The starting design was a 113-residue nanobody (VHH), set against a DUF7480 domain-containing protein from an unclassified Pseudomonas. Structures and outcomes alike were computed rather than measured, so every statement about binding is a prediction from a modelled interface.

Target: MMNKPLVLAAVILVGGCHGGAHAPQAYRAQVAAENGQLCVTLPDTRPGEYLRSLNIEDATTPRQGRVLGYPWQPGQYQPAAAGQCLPLLGYGFEAGHRYNLAVTVAVPDAQAGNGIGSGRFFSASFTLQGQPGAWQVVGEGR

Starting design: QVQLVESGGGLVQPGRSLRLSCAASGYILSLFFNAWYRQAPGKQRELVASIVNDGLKMYADSVKGRFTISRDNGKNTVYLQMNSLKPEDTAVYYCNVFLRAYWGQGTQVTVSS

Structure prediction before any mutation:
Amino acid sequence: MMNKPLVLAAVILVGGCHGGAHAPQAYRAQVAAENGQLCVTLPDTRPGEYLRSLNIEDATTPRQGRVLGYPWQPGQYQPAAAGQCLPLLGYGFEAGHRYNLAVTVAVPDAQAGNGIGSGRFFSASFTLQGQPGAWQVVGEGR
Amino acid sequence: QVQLVESGGGLVQPGRSLRLSCAASGYILSLFFNAWYRQAPGKQRELVASIVNDGLKMYADSVKGRFTISRDNGKNTVYLQMNSLKPEDTAVYYCNVFLRAYWGQGTQVTVSS
């Protein structure tokens, strides 16, 4: 009697990291050094999306992460322009550290119902080497 | 050490509601990005809902209008209210803190007639 499905073998063939891996990303931010400056960009942003928050966790020194807010007032919204380096709001990056980063964008809607938002987030993980003015982005991030 | 405990899953009929809870210890949820993921058999985990510390909520298209994420900062707990459940919502639901590798054991939600 053949009662063992091939499905079991397919699971073993993946062979990747178990539940210890970072959460799956919804959208990817890109991180690079341009002229020695750290540049974070958001691909494929949509018209009417504005920058809302920058969330940064220093994974090298396990501490609470930082959430930094972009201006969120009528007349002060910052467009989420695809491919442009976004403001990093004065966050103090350190050489040799690993970072998890998430940028949220949202469409302003004063009438939105609770929990039904038109927001998205973009994320990246990266290691930073070098020094201010001469950064190099390495590792699995960008 | 961070611990996340999901609860509130179960077997329900289509159209019914469930409320999932994720209680955290060793970490202050209100300071960071919190999310619910789900994993159906044979599929990858997918993002269902997220809440940023400033209260912005984001949802997968498949659950918009039916699911609501919320947070009780006094209890250090994040919730997922799941209304109008469909068989397609059948999965193990996990909570997660800010892209970290911290996961609970998950809570099973089964929607069937």

Numbering is sequential along each chain, not by an antibody scheme. All three of the nanobody's CDR loops met the target's strands. CDR1 lay against target Q64, G65, T104 and F121, and CDR2 against target R52, V67 and G119 to F121. In CDR3, F98 covered a patch around target A102, and R100 formed a salt bridge with target E57. Framework Y37 and W103 rested on target A23 and P24.

Every mutation below was in the binder, and each mutant was compared with the incumbent, the best design up to that point.

## Mutant 1

L56→K replaced a CDR2 leucine that lay against target R52. The prediction was a large loss in affinity. The mutant could not be placed reliably, perhaps because lysine brought a positive charge up to the arginine.

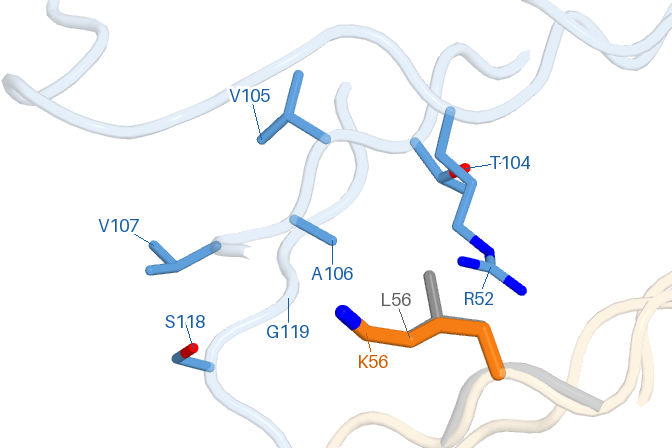
L56→K overlaid on the incumbent's pose near target R52, with the old side chain gray, the new one orange and target residues blue. Each close-up shows one of several predicted models, with close polar atoms joined by dashes; the text counts only contacts that most of the models share.

## Mutant 2

Y27→F and F32→Y altered CDR1 residues that grazed target E57 and rested on G65, respectively. L99→I altered a CDR3 residue that touched target S123 and hydrogen-bonded through its backbone to H22. Introduced into the incumbent, they produced a predicted loss in binding. No dependable pose emerged, so these conservative-looking changes could not be told apart.

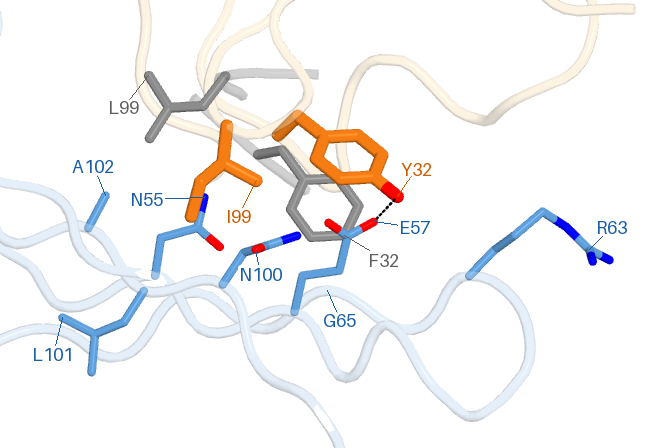
F32→Y and L99→I with target E57, G65 and N100.

## Mutant 3

F32→Y, F33→W, L56→Q and F98→G changed side chains that met, in order, target G65, the T104/F121 pair, R52, and the patch of N55 to E57 and N100 to A102. Set against the incumbent, this mutant was a far weaker predicted binder. Its placement was uncertain. Stripping away F98's broadly engaged ring was a plausible cause, though not an isolated one.

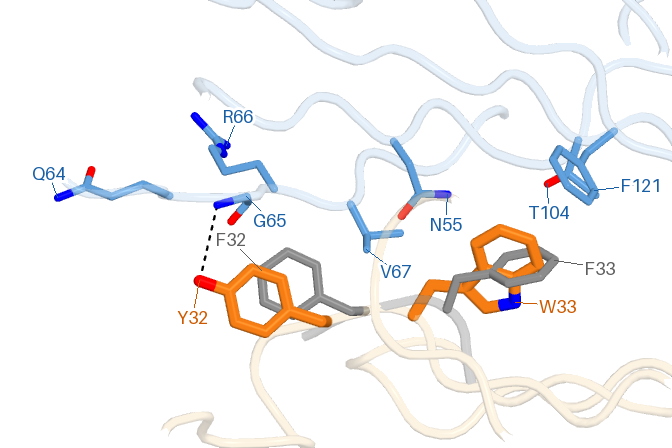
F32→Y and F33→W with target G65, T104 and F121.

## Mutant 4

L31→F enlarged a CDR1 residue touching target Q64. Predicted affinity was essentially unaltered, and the incumbent stayed. The ring kept the Q64 contact, while a shift in pose brought binder R45 against target P24. The position apparently had room for bulk without rewarding it.

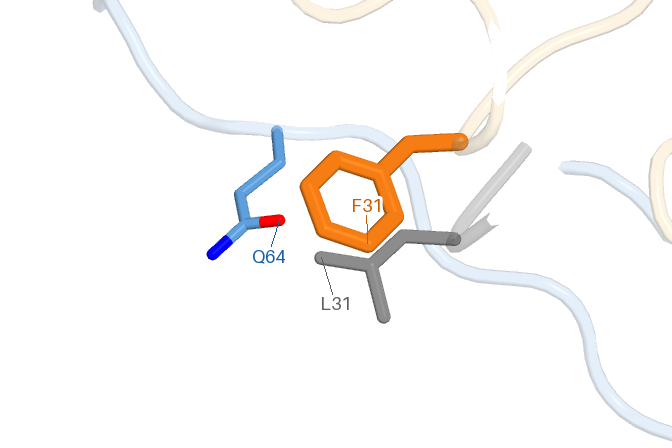
L31→F beside target Q64.

## Mutant 5

Y59→A removed a CDR2 ring with no lasting target contact. Engineered into the incumbent, it loosened modelled binding. The pose became uncertain, which the contacts did not explain; the tyrosine may have supported the nanobody's own structure.

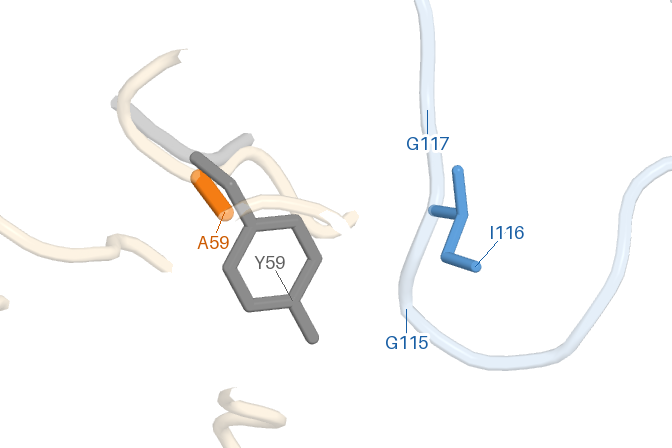
Y59→A overlaid on the incumbent's pose near target G115, I116 and G117.

## Mutant 6

Y27→I, D54→T and Y59→H replaced a light touch on target E57, a CDR2 salt bridge to target R52, and a residue outside the interface. This mutant was expected to bind worse. No reliable pose was found. Threonine could not supply the salt bridge, but Y59 had also proved sensitive alone.

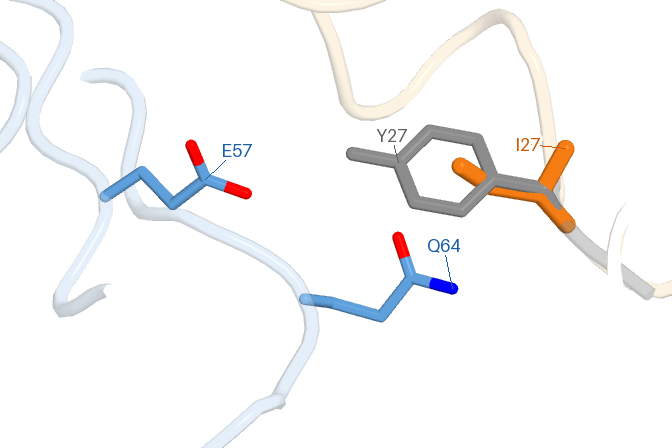
Y27→I overlaid on the incumbent's pose near target E57 and Q64.

## Mutant 7

K57→G removed a CDR2 side chain that made no consistent target contact. The computed result was a gain in affinity, and this mutant became the incumbent.

The glycine made no steady contact either, but the binder settled differently. Its F32 left target G65 for the patch around N100, L101 and A102, while its F98 moved from that patch to target Q25, F121 and S123. Binder L47 lost target F121. The effect was presumably indirect, perhaps through glycine's greater backbone freedom.

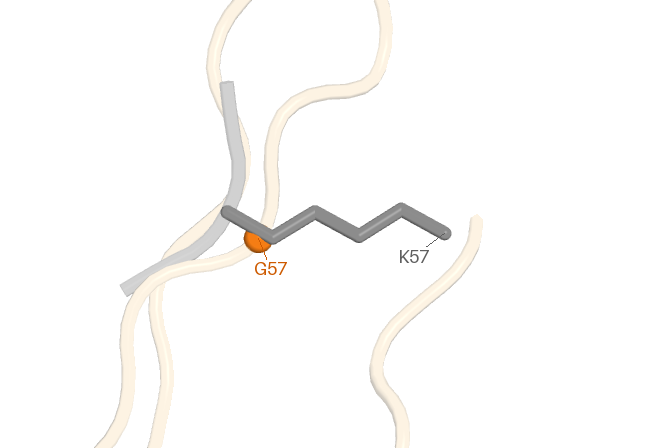
K57→G, with the earlier binder overlaid on the mutant's pose and no target residue close enough to draw.

## Mutant 8

F32→Q and F33→Y changed the CDR1 rings covering the target's A102 patch and, for F33, T104 and F121. N53→I changed a CDR2 contact with target V67, and R100→S removed the salt bridge to target E57. Together they produced a predicted loss in binding. The pose was unresolved. Both the added polarity in CDR1 and the missing charge were reasonable suspects.

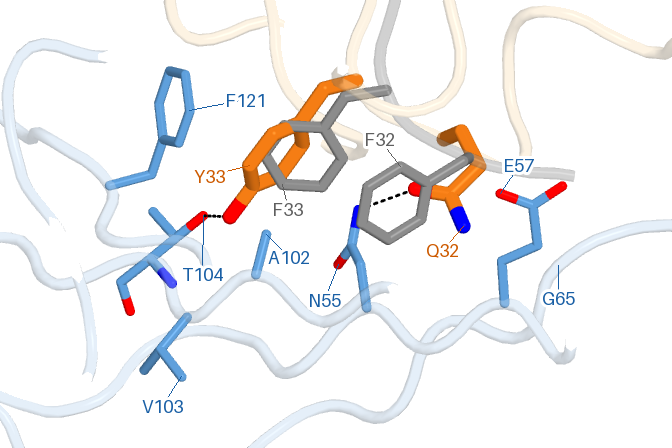
F32→Q and F33→Y with target N55, A102, T104 and F121.

## Mutant 9

N53→I, F98→V and R100→Q altered the contacts with target V67, with Q25, F121 and S123, and with E57, respectively. Against the incumbent, this was a much weaker binder in the prediction. It had no trustworthy placement. As in mutant 8, the arginine that paired with target E57 was gone, though again not alone.

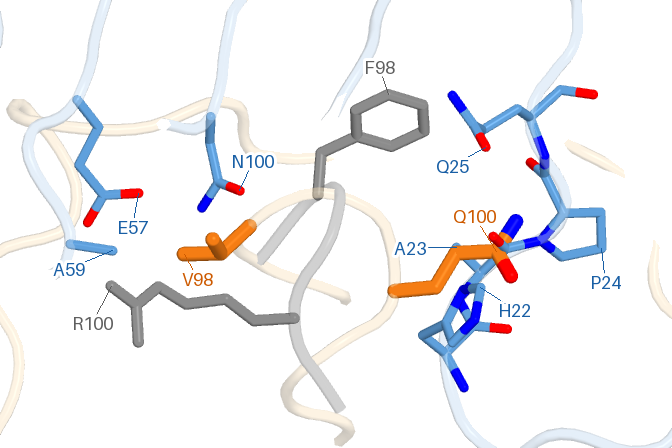
F98→V and R100→Q overlaid on the incumbent's pose near target Q25 and E57.

## Mutant 10

N53→I and F98→V returned, with the same contacts at stake. They were joined by M58→L, at a CDR2 residue lying over target G119 to F121, and A101→D, at a CDR3 residue touching target A21. Predicted affinity was greatly improved, and all four were carried forward.

Binder I53 reached target G65 as well as V67, L58 met T104 and G119, and V98 kept F121. Binder D101 only brushed target G20 to A23. The pose shifted, bringing binder A35 and Y37 onto target F121 and breaking binder Y27's hydrogen bond to target E57. Aliphatic side chains plausibly suited this largely nonpolar surface. The contrast with mutant 9 suggested that keeping R100, adding M58→L and A101→D, or both made the difference.

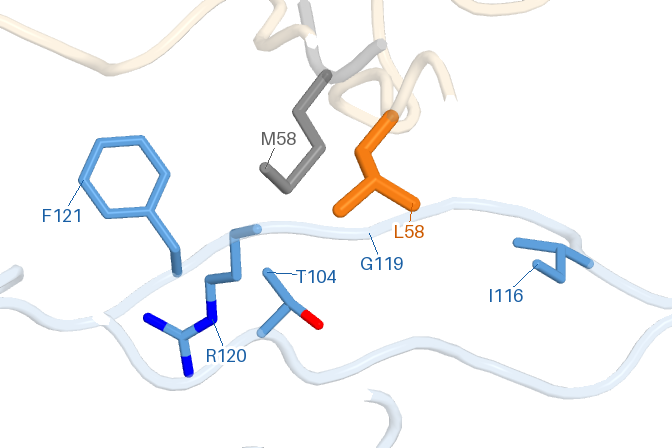
M58→L with target T104, G119 and F121.

## Mutant 11

I28→D changed a CDR1 residue with no steady target contact, while S50→A and V52→A changed CDR2 residues against target F121 and V67, respectively. The three tightened modelled binding and entered the incumbent.

Binder D28 stayed out of the interface, A50 kept target F121, and A52 only skimmed target N55. In the shifted pose, binder Y27 regained its hydrogen bond to target E57 and L31 reached E57 and R63, while binder A35 and Y37 left target F121. Smaller CDR2 side chains may have let CDR1 settle closer, but no mutation was tested separately.

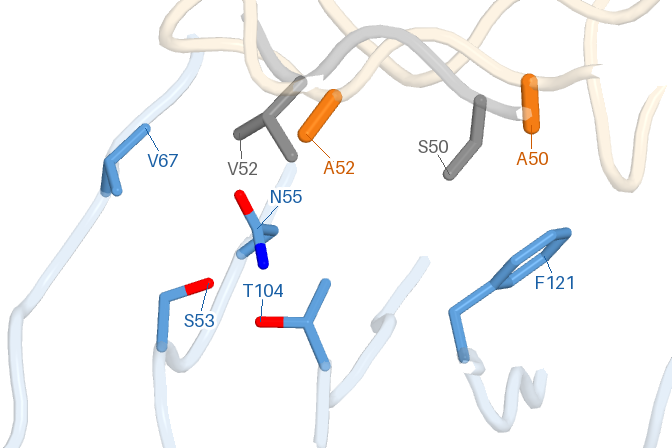
S50→A and V52→A with target N55, V67 and F121.

## Mutant 12

D54→R and L56→W replaced residues now against target V67 and I116, and L99→V shortened one spanning target N100 and S123 to S125. The mutant was predicted to bind worse.

Binder R54 made only glancing contact, W56 lay against target R52, and V99 held target N100, with a backbone hydrogen bond, but not S123 to S125. Binder L58 lost target F121, and L31 lost E57 and Q64. New CDR1 backbone hydrogen bonds to target Q64 and G65 apparently did not repay the lost packing.

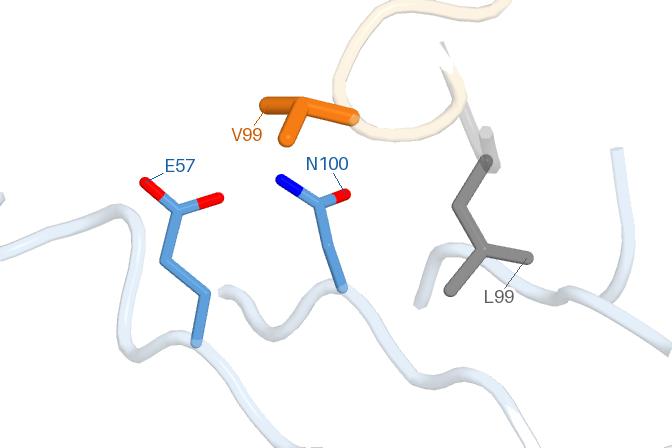
L99→V with target E57 and N100, the earlier binder overlaid on the mutant's pose.

## Mutant 13

L31→P and F32→Q changed residues covering target E57 and P62 to Q64, and E57 and N100 to A102, respectively. I53→V shortened a contact with target N55, G65 and V67, and L99→I reshaped the one with N100 and S123 to S125. The prediction was a steep loss in affinity.

Binder P31 hardly reached target Q64, Q32 left its patch to hydrogen-bond with Q64, and V53 kept only V67. Binder I99 moved toward target N55, E57 and L101. Binder D54 recovered its salt bridge to target R52, but the loss of CDR1 packing probably mattered more.

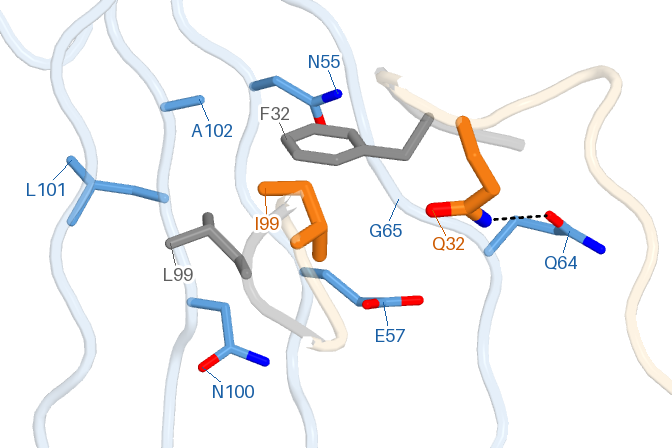
F32→Q and L99→I with target E57, Q64 and N100, the earlier binder overlaid on the mutant's pose.

## Mutant 14

L58→R replaced the leucine lying across target G119, R120 and F121. Introduced alone, it produced a large predicted loss in binding. The binder could no longer be placed with confidence. A long cationic side chain probably fitted poorly beside an aromatic ring and another arginine.

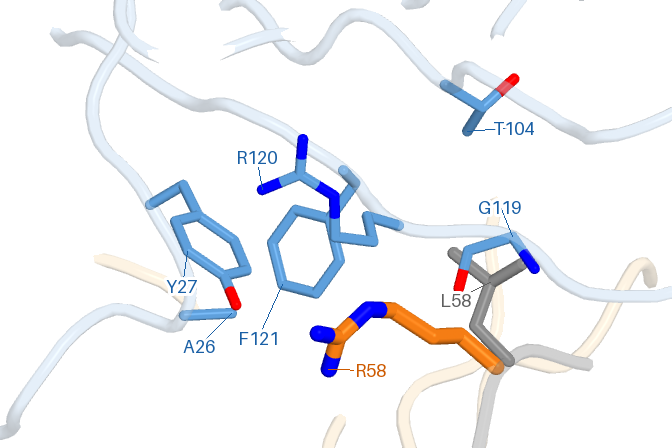
L58→R overlaid on the incumbent's pose near target G119, R120 and F121.

## Mutant 15

F32→L exchanged the ring covering target E57, N100, L101 and A102 for an aliphatic side chain. This mutant was computed to be a far weaker binder than the incumbent. Of those contacts leucine kept only E57, which binder L31 lost as the pose shifted. Hydrophobicity alone seemed insufficient, and the patch probably needed phenylalanine's broad, flat shape.

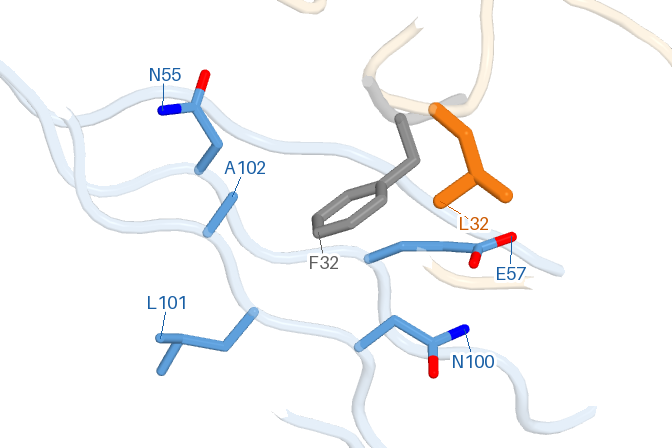
F32→L with target E57, N100, L101 and A102.

## Mutant 16

F33→V shrank the ring touching target N55, A102, T104 and F121. A50→Y and L58→V resized two other neighbors of target F121. Predicted affinity was severely compromised. No credible pose remained. Tyrosine may have crowded F121 while the valines left gaps, but these effects were not separable.

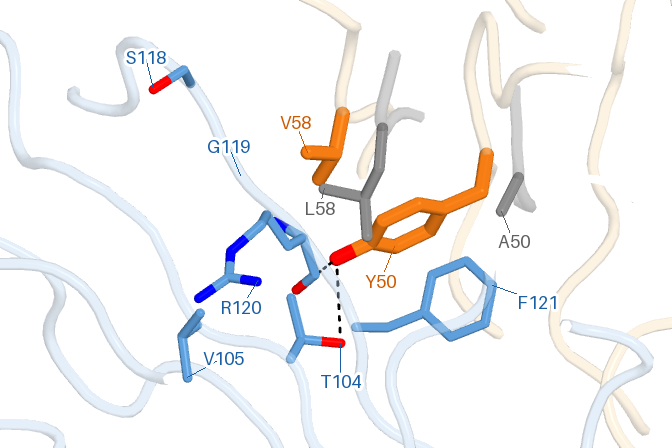
A50→Y and L58→V with target T104, G119 and F121.

## Mutant 17

F32→Y, L56→K, L58→M and L99→Y altered the contacts with the target's A102 patch, I116, G119 to F121, and N100 and S123 to S125, respectively. Together they sharply loosened modelled binding. The placement was unreliable. L56→K had been costly alone in an earlier pose, and every mutant carrying F32→Y had lost ground, so there was more than one suspect.

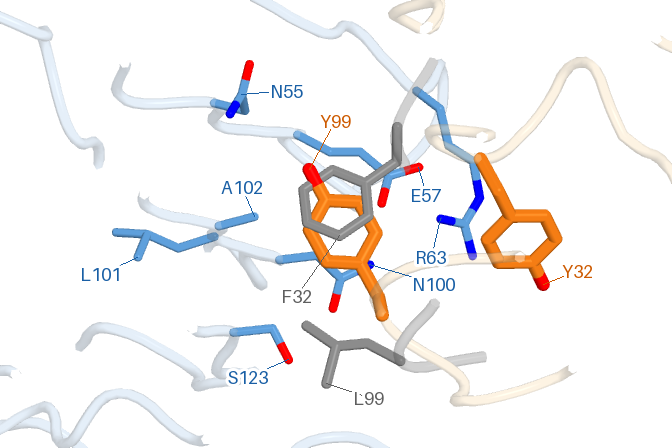
F32→Y and L99→Y with target N100, A102 and S123.

## Mutant 18

V98→W put a large ring where valine touched target F121. This mutant was predicted to bind much worse. Tryptophan reached target A102 and S123 as well, but the pose shifted: binder Y27 lost its hydrogen bond to target E57, and L31 lost E57 and R63. The bulk probably displaced CDR1, a cost that a restored salt bridge from binder D54 to target R52 did not offset.

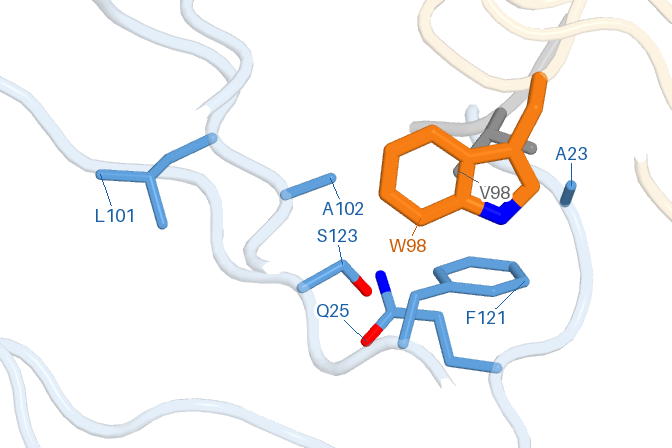
V98→W with target A102, F121 and S123.

## The final design

The best design overall was mutant 11, carrying I28→D, S50→A, V52→A, N53→I, K57→G, M58→L, F98→V and A101→D. Its interface was modelled with confidence, and its predicted binding was far better than that of the start.

Final design: QVQLVESGGGLVQPGRSLRLSCAASGYDLSLFFNAWYRQAPGKQRELVAAIAIDGLGLYADSVKGRFTISRDNGKNTVYLQMNSLKPEDTAVYYCNVVLRDYWGQGTQVTVSS

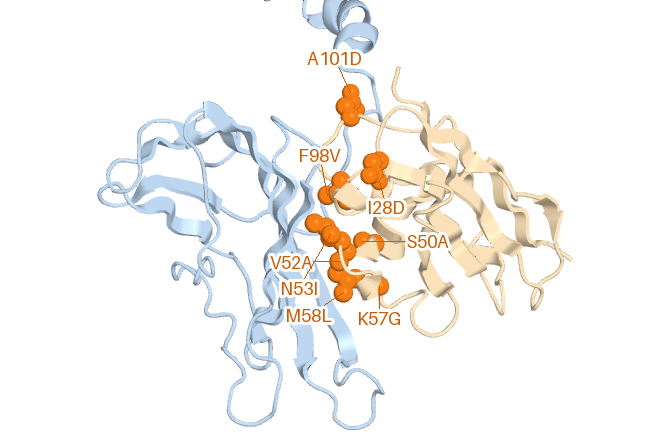
The final complex, with the target pale blue, the binder pale orange and side chains that differ from the start as orange spheres.

## What the target wants

The predictions favor a closely fitted, nonpolar surround for target F121, supplied by binder F33, L47, A50, L58 and V98. Leucine suited position 58 and valine position 98, where arginine and tryptophan, respectively, were each very costly alone.

They also favor phenylalanine at binder position 32, over target N100 to A102; leucine was no substitute. Aliphatic side chains filled out the interface, with binder L31 against target P62 to Q64, I53 against V67, L56 against I116, and L99 against N100 and S123 to S125. Target E57 was the polar anchor, taking a salt bridge from binder R100 and a hydrogen bond from Y27, although neither was tested in isolation.

Away from the contacts, the predictions favor glycine at binder position 57 and keeping Y59. They argue against positive charge at 56 or 58, extra bulk around target F121, and trading CDR1 packing for new polar contacts.